Nanobody design against an Alcanivorax chromosome segregation ATPase

The target was a chromosome segregation ATPase from Alcanivorax, possibly a single domain of it: MGHRLLAAAALMMLTTASAWAENEGVPTVKTPDPDRVEAQMEDTIDDIKSYSVEQKNQAMQTARHALDDLDQQITYLQSDIDSKWQDLSQQTRLKKQKALAALKDQQQALEQRYQALQDAGADNWEAAKVQFEQSWQAAKRGWEKLTAPASADDNPS

The starting nanobody, numbered sequentially rather than by an antibody scheme, was: QVQLQESGGGLVQPGGSLRLSCAASGFTVGKYTMSWVRQAPGEGREWVSGIRPISGWTDYADSVKGRFTIARDNVKNTLYLLMDSLKSDDTAVYYCAKSDEYFITENLEDFTSWGQGTQVTVSS

A model of the two together, with the target as the first chain:
Amino acid sequence: MGHRLLAAAALMMLTTASAWAENEGVPTVKTPDPDRVEAQMEDTIDDIKSYSVEQKNQAMQTARHALDDLDQQITYLQSDIDSKWQDLSQQTRLKKQKALAALKDQQQALEQRYQALQDAGADNWEAAKVQFEQSWQAAKRGWEKLTAPASADDNPS
Amino acid sequence: QVQLQESGGGLVQPGGSLRLSCAASGFTVGKYTMSWVRQAPGEGREWVSGIRPISGWTDYADSVKGRFTIARDNVKNTLYLLMDSLKSDDTAVYYCAKSDEYFITENLEDFTSWGQGTQVTVSS
């Protein structure tokens, strides 16, 4: 009984949790807007293309941040897919699993292209940029495939 | 040490205009994704607009698109929000926020620094 403050604090914590949106399944993490992510992936190509070898440090910073942000967006998207998993058909589930695995493989390829870009000198900078850009476009296409409407592909025919 | 200080809020009539400023120190505004976020009385914070480093690609919440313009001045190290055609629903405290993310994000957890806010009140 000397812990009425603890009980009141626990009640206030319960009341606070009730006043806020339920934290079940981390609902405060917003679902990625697929179109905003896609548009920004496309704009990233323009940023990378703009860098000369003399601006390599800036290019590497931009590429690093873009890769980390893409990883975070894929993580958010995976969480969103997981939260809706029971509502998907078996065929849609398999397509989503395959698309996600392919996108993660494309991320890994991007990390290799990032390293190649970091190792590039004046004699191969432009070629390394082109290879990075091509891998980035492949990841963008993988993102598009993963975020495509699920019901269109769940046709029993 | 990162610091953000908003100014330029005030009382304005519906249909009026305001320009908010956010003076930044401890970092270069043009190197980070910057956003404006607002909080109406009794409500949660709502992302309003963002601008990416380098290219300066911008985006807006649907509720303000076409009426608000985000801009930056890298010489003054200042972020701006130009607000036109203000409505009573725009009444809020407006915050400047810095993100370490490259992409513009509506997820408030992704902002690493916040200003103290400036009050905008739209009332006749």
């Amino acid at each position: 009984m000397g812990h009425r403050l603890l009980a009141a604090a626990a009640l206030m914590m319960l009341t606070t949790a009730s006043a806020w949106a339920e934290n079940e399944g981390v609902p405060t993490v917003k679902t990625p807007d697929p179109d905003r992510v896609e548009a920004q992936m496309e704009d990233t190509i323009d940023d990378i293309k703009s860098y000369s070898v003399e601006q390599k440090n800036q290019a590497m910073q931009t590429a690093r941040h873009a890769l980390d942000d893409l990883d975070q967006q894929i993580t958010y998207l995976q969480s969103d897919i997981d939260s809706k998993w029971q509502d998907l058909s078996q065929q849609t589930r398999l397509k989503k699993q395959k698309a996600l695995a392919a996108l993660k493989d494309q991320q890994q390829a991007l990390e290799q292209r990032y390293q190649a870009l970091q190792d590039a000198g004046a004699d191969n900078w432009e070629a390394a940029k082109v290879q990075f850009e091509q891998s980035w476009q492949a990841a963008k296409r993988g993102w598009e495939k993963l975020t495509a409407p699920a019901s269109a592909d769940d046709n029993p025919s | 040490q990162v610091q953000l200080q908003e100014s330029g809020g005030g009382l304005v009539q519906p249909g009026g205009s305001l320009r908010l400023s956010c003076a930044a120190s401890g970092f270069t505004v043009g190197k980070y994704t910057m956003s404006w976020v607002r909080q109406a009385p009794g409500e949660g914070r709502e992302w309003v607009s963002g601008i990416r480093p380098i290219s300066g690609w911008t985006d807006y919440a649907d509720s303000v698109k076409g009426r608000f313009t985000i801009a930056r001045d890298n010489v003054k190290n200042t972020l701006y929000l130009l607000m036109d055609s203000l409505k009573s629903d725009d009444t809020a405290v407006y915050y400047c926020a810095k993100s370490d993310e490259y992409f513009i994000t509506e997820n408030l957890e992704d902002f690493t620094s916040w200003g103290q806010g400036t009050q905008v009140t739209v009332s006749s």

All structures and binding outcomes here are computer predictions, not measurements.

The first mutant combined S55N, Y102F and F103M, and its predicted interaction lost much of the strength of the starting design, which served as the baseline. Binder S55 in CDR2 had hydrogen-bonded to target D43. In CDR3, Y102 had hydrogen-bonded to target D47, and F103 had rested against target Q40, M41, D69 and W136. The mutant could not be placed reliably on the target, and no single swap could be blamed.

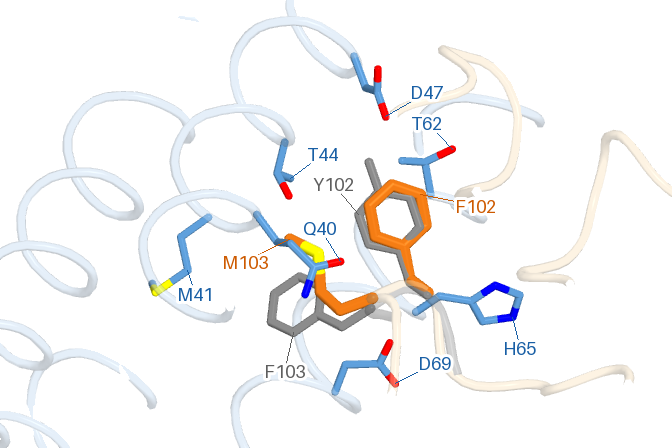
F103M and Y102F near target Q40, M41, D47 and D69, with old side chains gray, new ones orange and target residues blue. Here and below, any dashes link polar atoms that lie close in one sampled model; some don't hold up in repeat predictions, and the text doesn't count them.

The R52N, E101K and D110Y mutant was predicted to engage the target far less strongly than the baseline. Binder R52 had formed salt bridges with target D43 and D47, E101 had sat near the like-charged target D69, and D110 had grazed target Y76. No dependable complex emerged. Removing a positive charge from an acidic patch was one plausible cause.

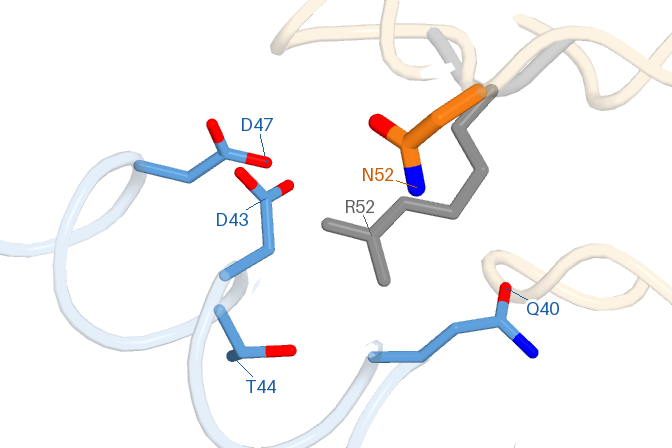
R52N beside target Q40, D43, T44 and D47.

Carrying R52Y, E101Y and Y102I, the modelled complex appeared far less stable than the baseline. These swaps removed the like charge beside target D69, but also the arginine that paired with target D43 and D47 and the ring that lay against target T44, T62, H65 and A66. The new contacts were too uncertain to interpret.

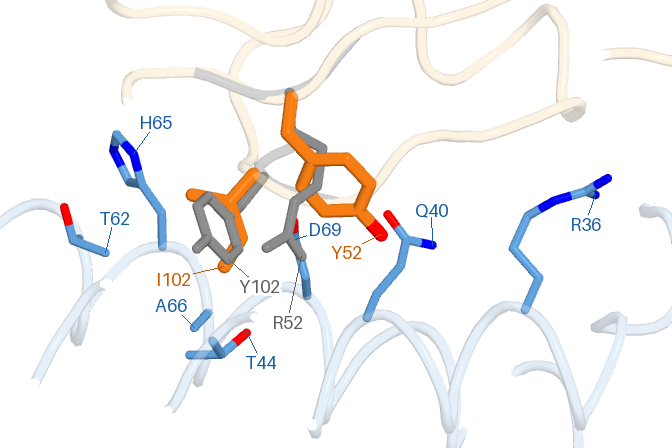
Y102I and R52Y with target Q40, T44, H65 and D69.

For F103N alone, predicted affinity declined sharply, and no credible binding arrangement remained. The phenylalanine had touched target M41 and W136 while its backbone hydrogen-bonded to target D69. A small polar amide probably could not replace that nonpolar surface.

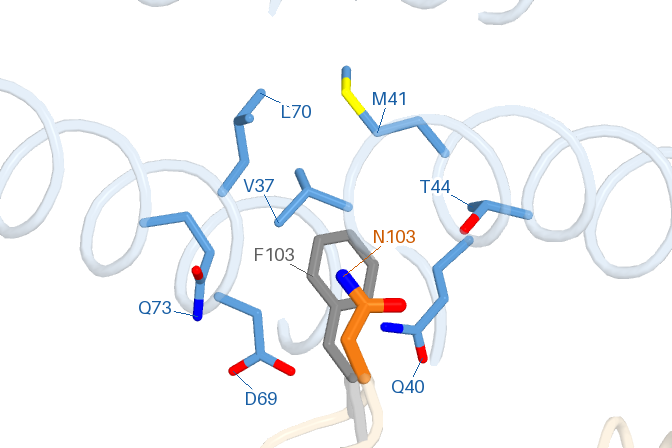
F103N among target Q40, M41, D69 and L70.

Y102R made a predicted interaction far weaker than the baseline's, with no settled position on the target. Arginine might seem suited to the nearby target D47 and D69, but its flexible, charged chain apparently could not stand in for a flat ring lying against target H65 and its neighbours.

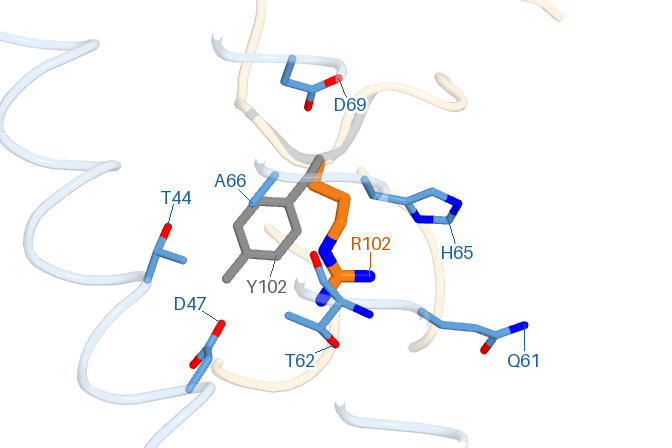
Y102R with target D47, T62, H65 and D69.

The N107P mutant engaged the target about as strongly as the baseline in the prediction, and was not kept. Binder N107 in CDR3 had only brushed target K30 and Y76. Proline made firmer contact with that lysine, evidently too little to matter.

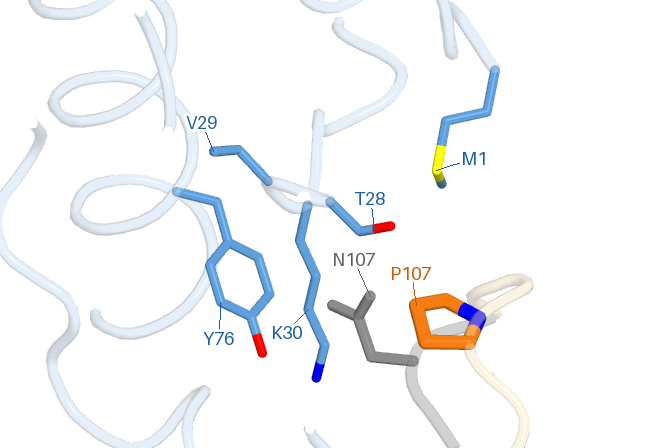
N107P near target V29, K30 and Y76.

With F103S, the computed complex looked far less stable than the baseline and had no reliable geometry. Serine is too small to fill the ring's place between target Q40, M41 and D69. As with asparagine, lost packing was the likely cost.

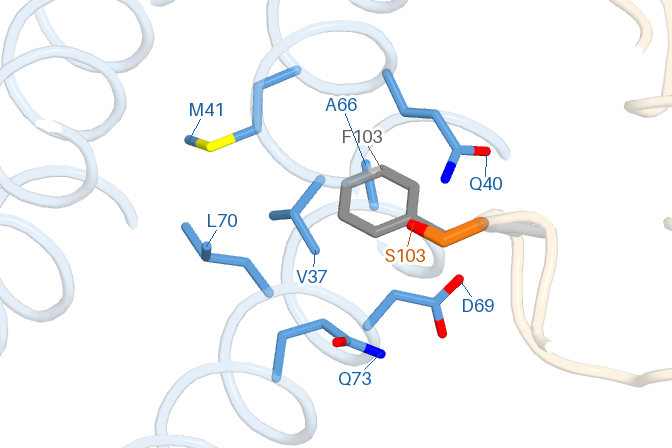
F103S among target Q40, M41, D69 and Q73.

For F103Y, predicted affinity fell steeply, again without a trustworthy complex. This swap kept the ring and added only a hydroxyl. The space beside target M41 and W136 may have lacked either the room or a partner for a polar group, so being aromatic was not enough.

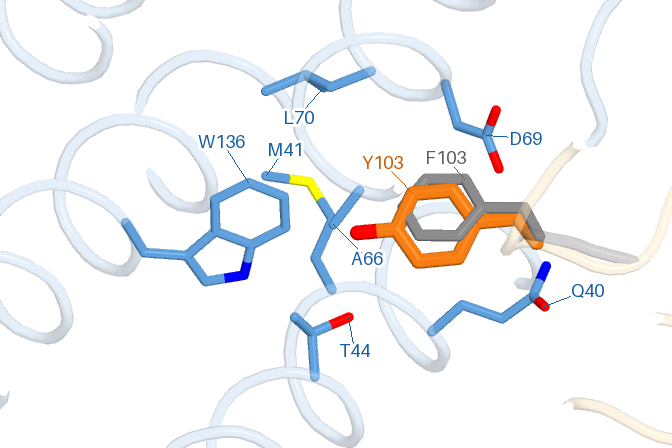
F103Y with target M41, D69, L70 and W136.

Together, E101Q, Y102F and N107F gave a large gain in predicted interaction strength, and this mutant became the baseline. Neutral Q101 removed the like charge near target D69 and hydrogen-bonded to target Q72. F107 spread across target K30, T31, P32 and Y76, a patch the asparagine had hardly reached. F102 kept its contact with target H65 and its backbone bond to target D69, but gave up the tyrosine's other packing and its bond to target D47.

Elsewhere, binder I104 settled against target Q40, and binder R52 lost its salt bridge to target D47. Less repulsion and broader aromatic packing were both plausible sources of the gain, but none of these swaps was tested alone.

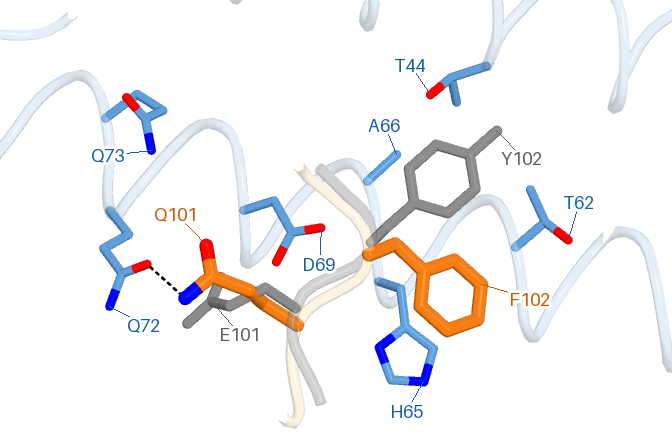
Y102F and E101Q with target H65, D69 and Q72.

The P53W mutant was predicted to engage the target much less strongly than the new baseline. Neither residue at this CDR2 position made lasting contact with the target. Binder F107 lost touch with target P32, yet other contacts formed, including the salt bridge from binder R52 to target D47, so the contacts did not explain the loss. Proline may have helped to shape the loop.

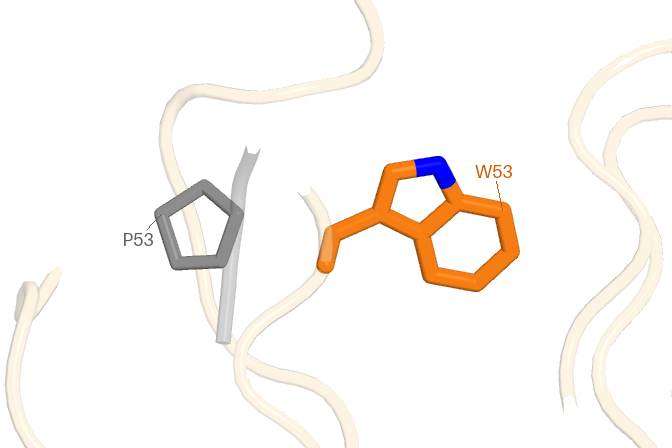
P53W, with no target residue close enough to be drawn.

Carrying F102N, I104M and D110T, the modelled complex appeared far less stable than the baseline. Binder F102 had leaned on target H65, I104 had held target Q40 through packing and a backbone hydrogen bond, and D110 by now hydrogen-bonded to target Y76. With no dependable structure for the mutant, the three effects could not be separated.

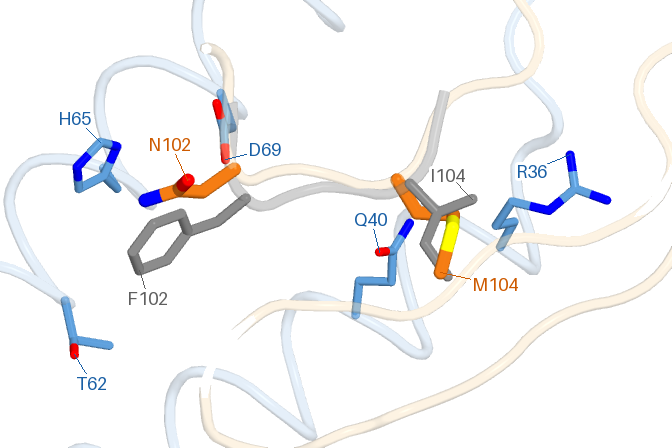
F102N and I104M with target R36, Q40, H65 and D69.

For R52T, W57N and F102Y, computed affinity dropped far below the baseline. The nanobody shifted, and although Y102 regained its hydrogen bond to target D47, CDR2 lost much of its hold. T52 only skimmed target Q40, where arginine had bonded to target Q40, T44 and D43. N57 still touched target D43 but lacked tryptophan's reach over target A39 and Q40, and binder S55 lost its hydrogen bond. The shorter side chains probably left this helix poorly covered.

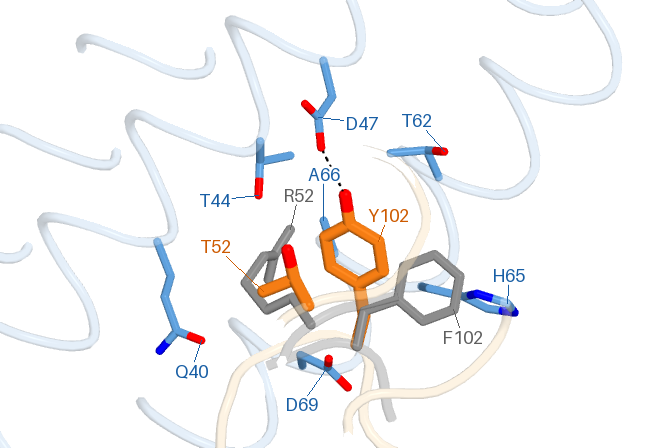
F102Y and R52T with target Q40, T44, D47 and H65.

The S55R mutant roughly kept the baseline's predicted strength and was not carried forward. Serine's hydrogen bond to target D43 gave way to salt bridges with target D43, D46 and D47. The cost of desolvating and ordering a long, charged side chain may have cancelled their benefit.

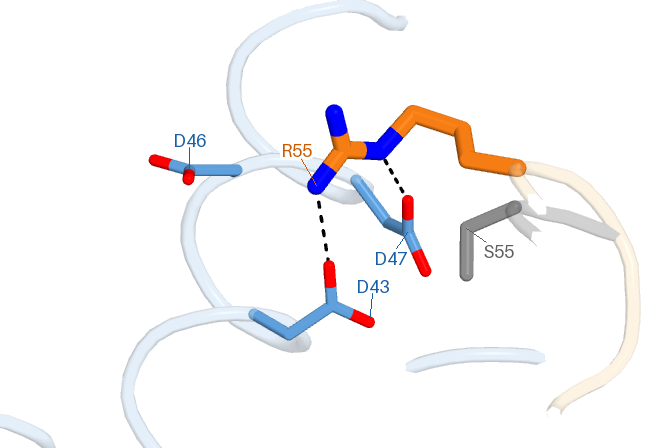
S55R beside target D43, D46 and D47.

With D110T alone, the nanobody was predicted to engage the target more strongly than the baseline, and this mutant became the new baseline. Threonine gave up aspartate's hydrogen bond to target Y76 and scarcely touched that ring. Binder E109 took over both the bonding and the packing there, while binder Q101 came to rest against target D69. The benefit thus seemed to come through neighbouring residues. It also suggested that F102N, I104M or both lay behind the earlier loss that included this swap.

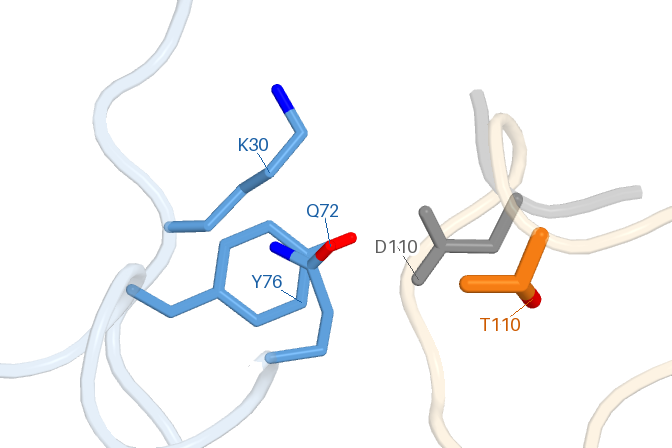
D110T near target K30, Q72 and Y76.

With I54T, D59Q and F107E, the predicted complex looked far less stable than the baseline and had no well-defined arrangement. Binder I54 had been peripheral, but D59 had formed a salt bridge with target R36, and F107 had covered target K30, T31, P32 and Y76. Losing either the charge pair or the ring could have been responsible.

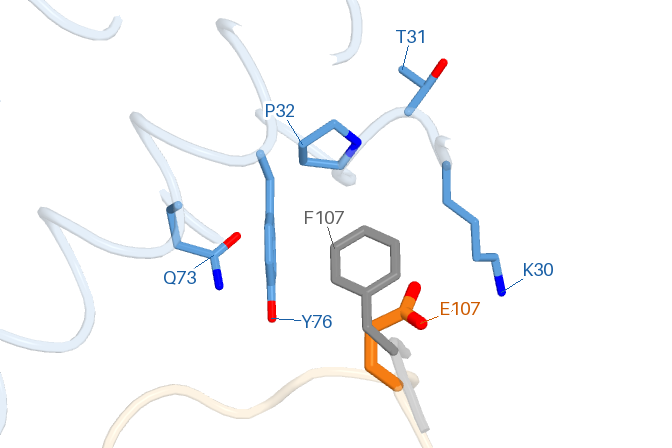
F107E with target K30, T31, P32 and Y76.

For F102L, F103L and F107N, predicted affinity declined greatly against the baseline. Although the nanobody shifted, both leucines kept their backbone bonds to target D69 and much the same neighbours. N107 fell back to faint contact with target K30 and Y76, and binder E109 lost its packing against that tyrosine. This pointed toward position 107, though the smaller leucines may also have fitted less snugly.

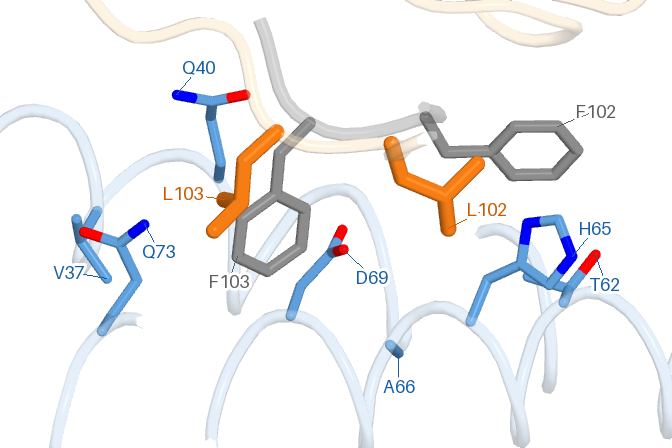
F103L and F102L with target Q40, H65, D69 and Q73.

The S55N, F103Y and I104Y mutant lost much of the baseline's predicted strength and could not be positioned with confidence. The swaps altered residues that had met target D43, D69 and Q40. F103Y had already been damaging alone in the starting design and may have sufficed here, leaving the other two swaps unresolved.

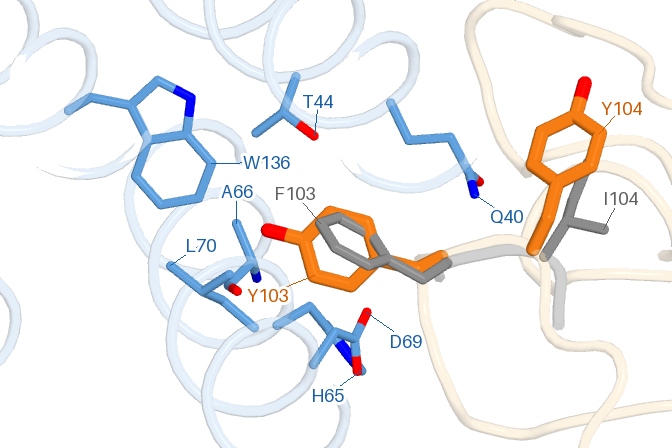
F103Y and I104Y with target Q40, H65, D69 and W136.

The best design overall carried E101Q, Y102F, N107F and D110T, had a confidently modelled interface, and was predicted to bind far better than the start: QVQLQESGGGLVQPGGSLRLSCAASGFTVGKYTMSWVRQAPGEGREWVSGIRPISGWTDYADSVKGRFTIARDNVKNTLYLLMDSLKSDDTAVYYCAKSDQFFITEFLETFTSWGQGTQVTVSS

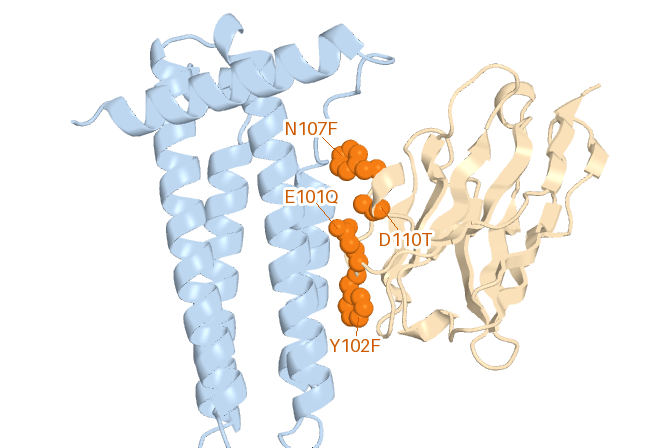
The whole final complex, with the target pale blue, the binder pale orange and the side chains that differ from the start as orange spheres.

The predictions favored a binder whose CDR3 lay along the target's helices, with backbone hydrogen bonds from positions 102 and 103 to target D69 and from I104 to target Q40. Binder position 103 did best as phenylalanine, and 102 as an aromatic, either phenylalanine or tyrosine. A neutral Q101 near target D69 and a broad F107 between the target's K30 to P32 loop and Y76 were favored as a set with F102. Threonine was preferred over aspartate at 110, with binder E109 meeting target K30 and Y76.

In CDR2, the favored design kept a positive R52 and a hydrogen-bonding S55 at target D43, and the wide ring of W57 over target A39 and Q40. Binder D59 and E106 paired with target R36, which also lay against framework W47. Of these positions only 55 was varied alone, and extra salt bridges there brought no predicted gain. The clearest things to avoid were polar side chains at binder position 103, tyrosine included, arginine at 102, and tryptophan in place of P53.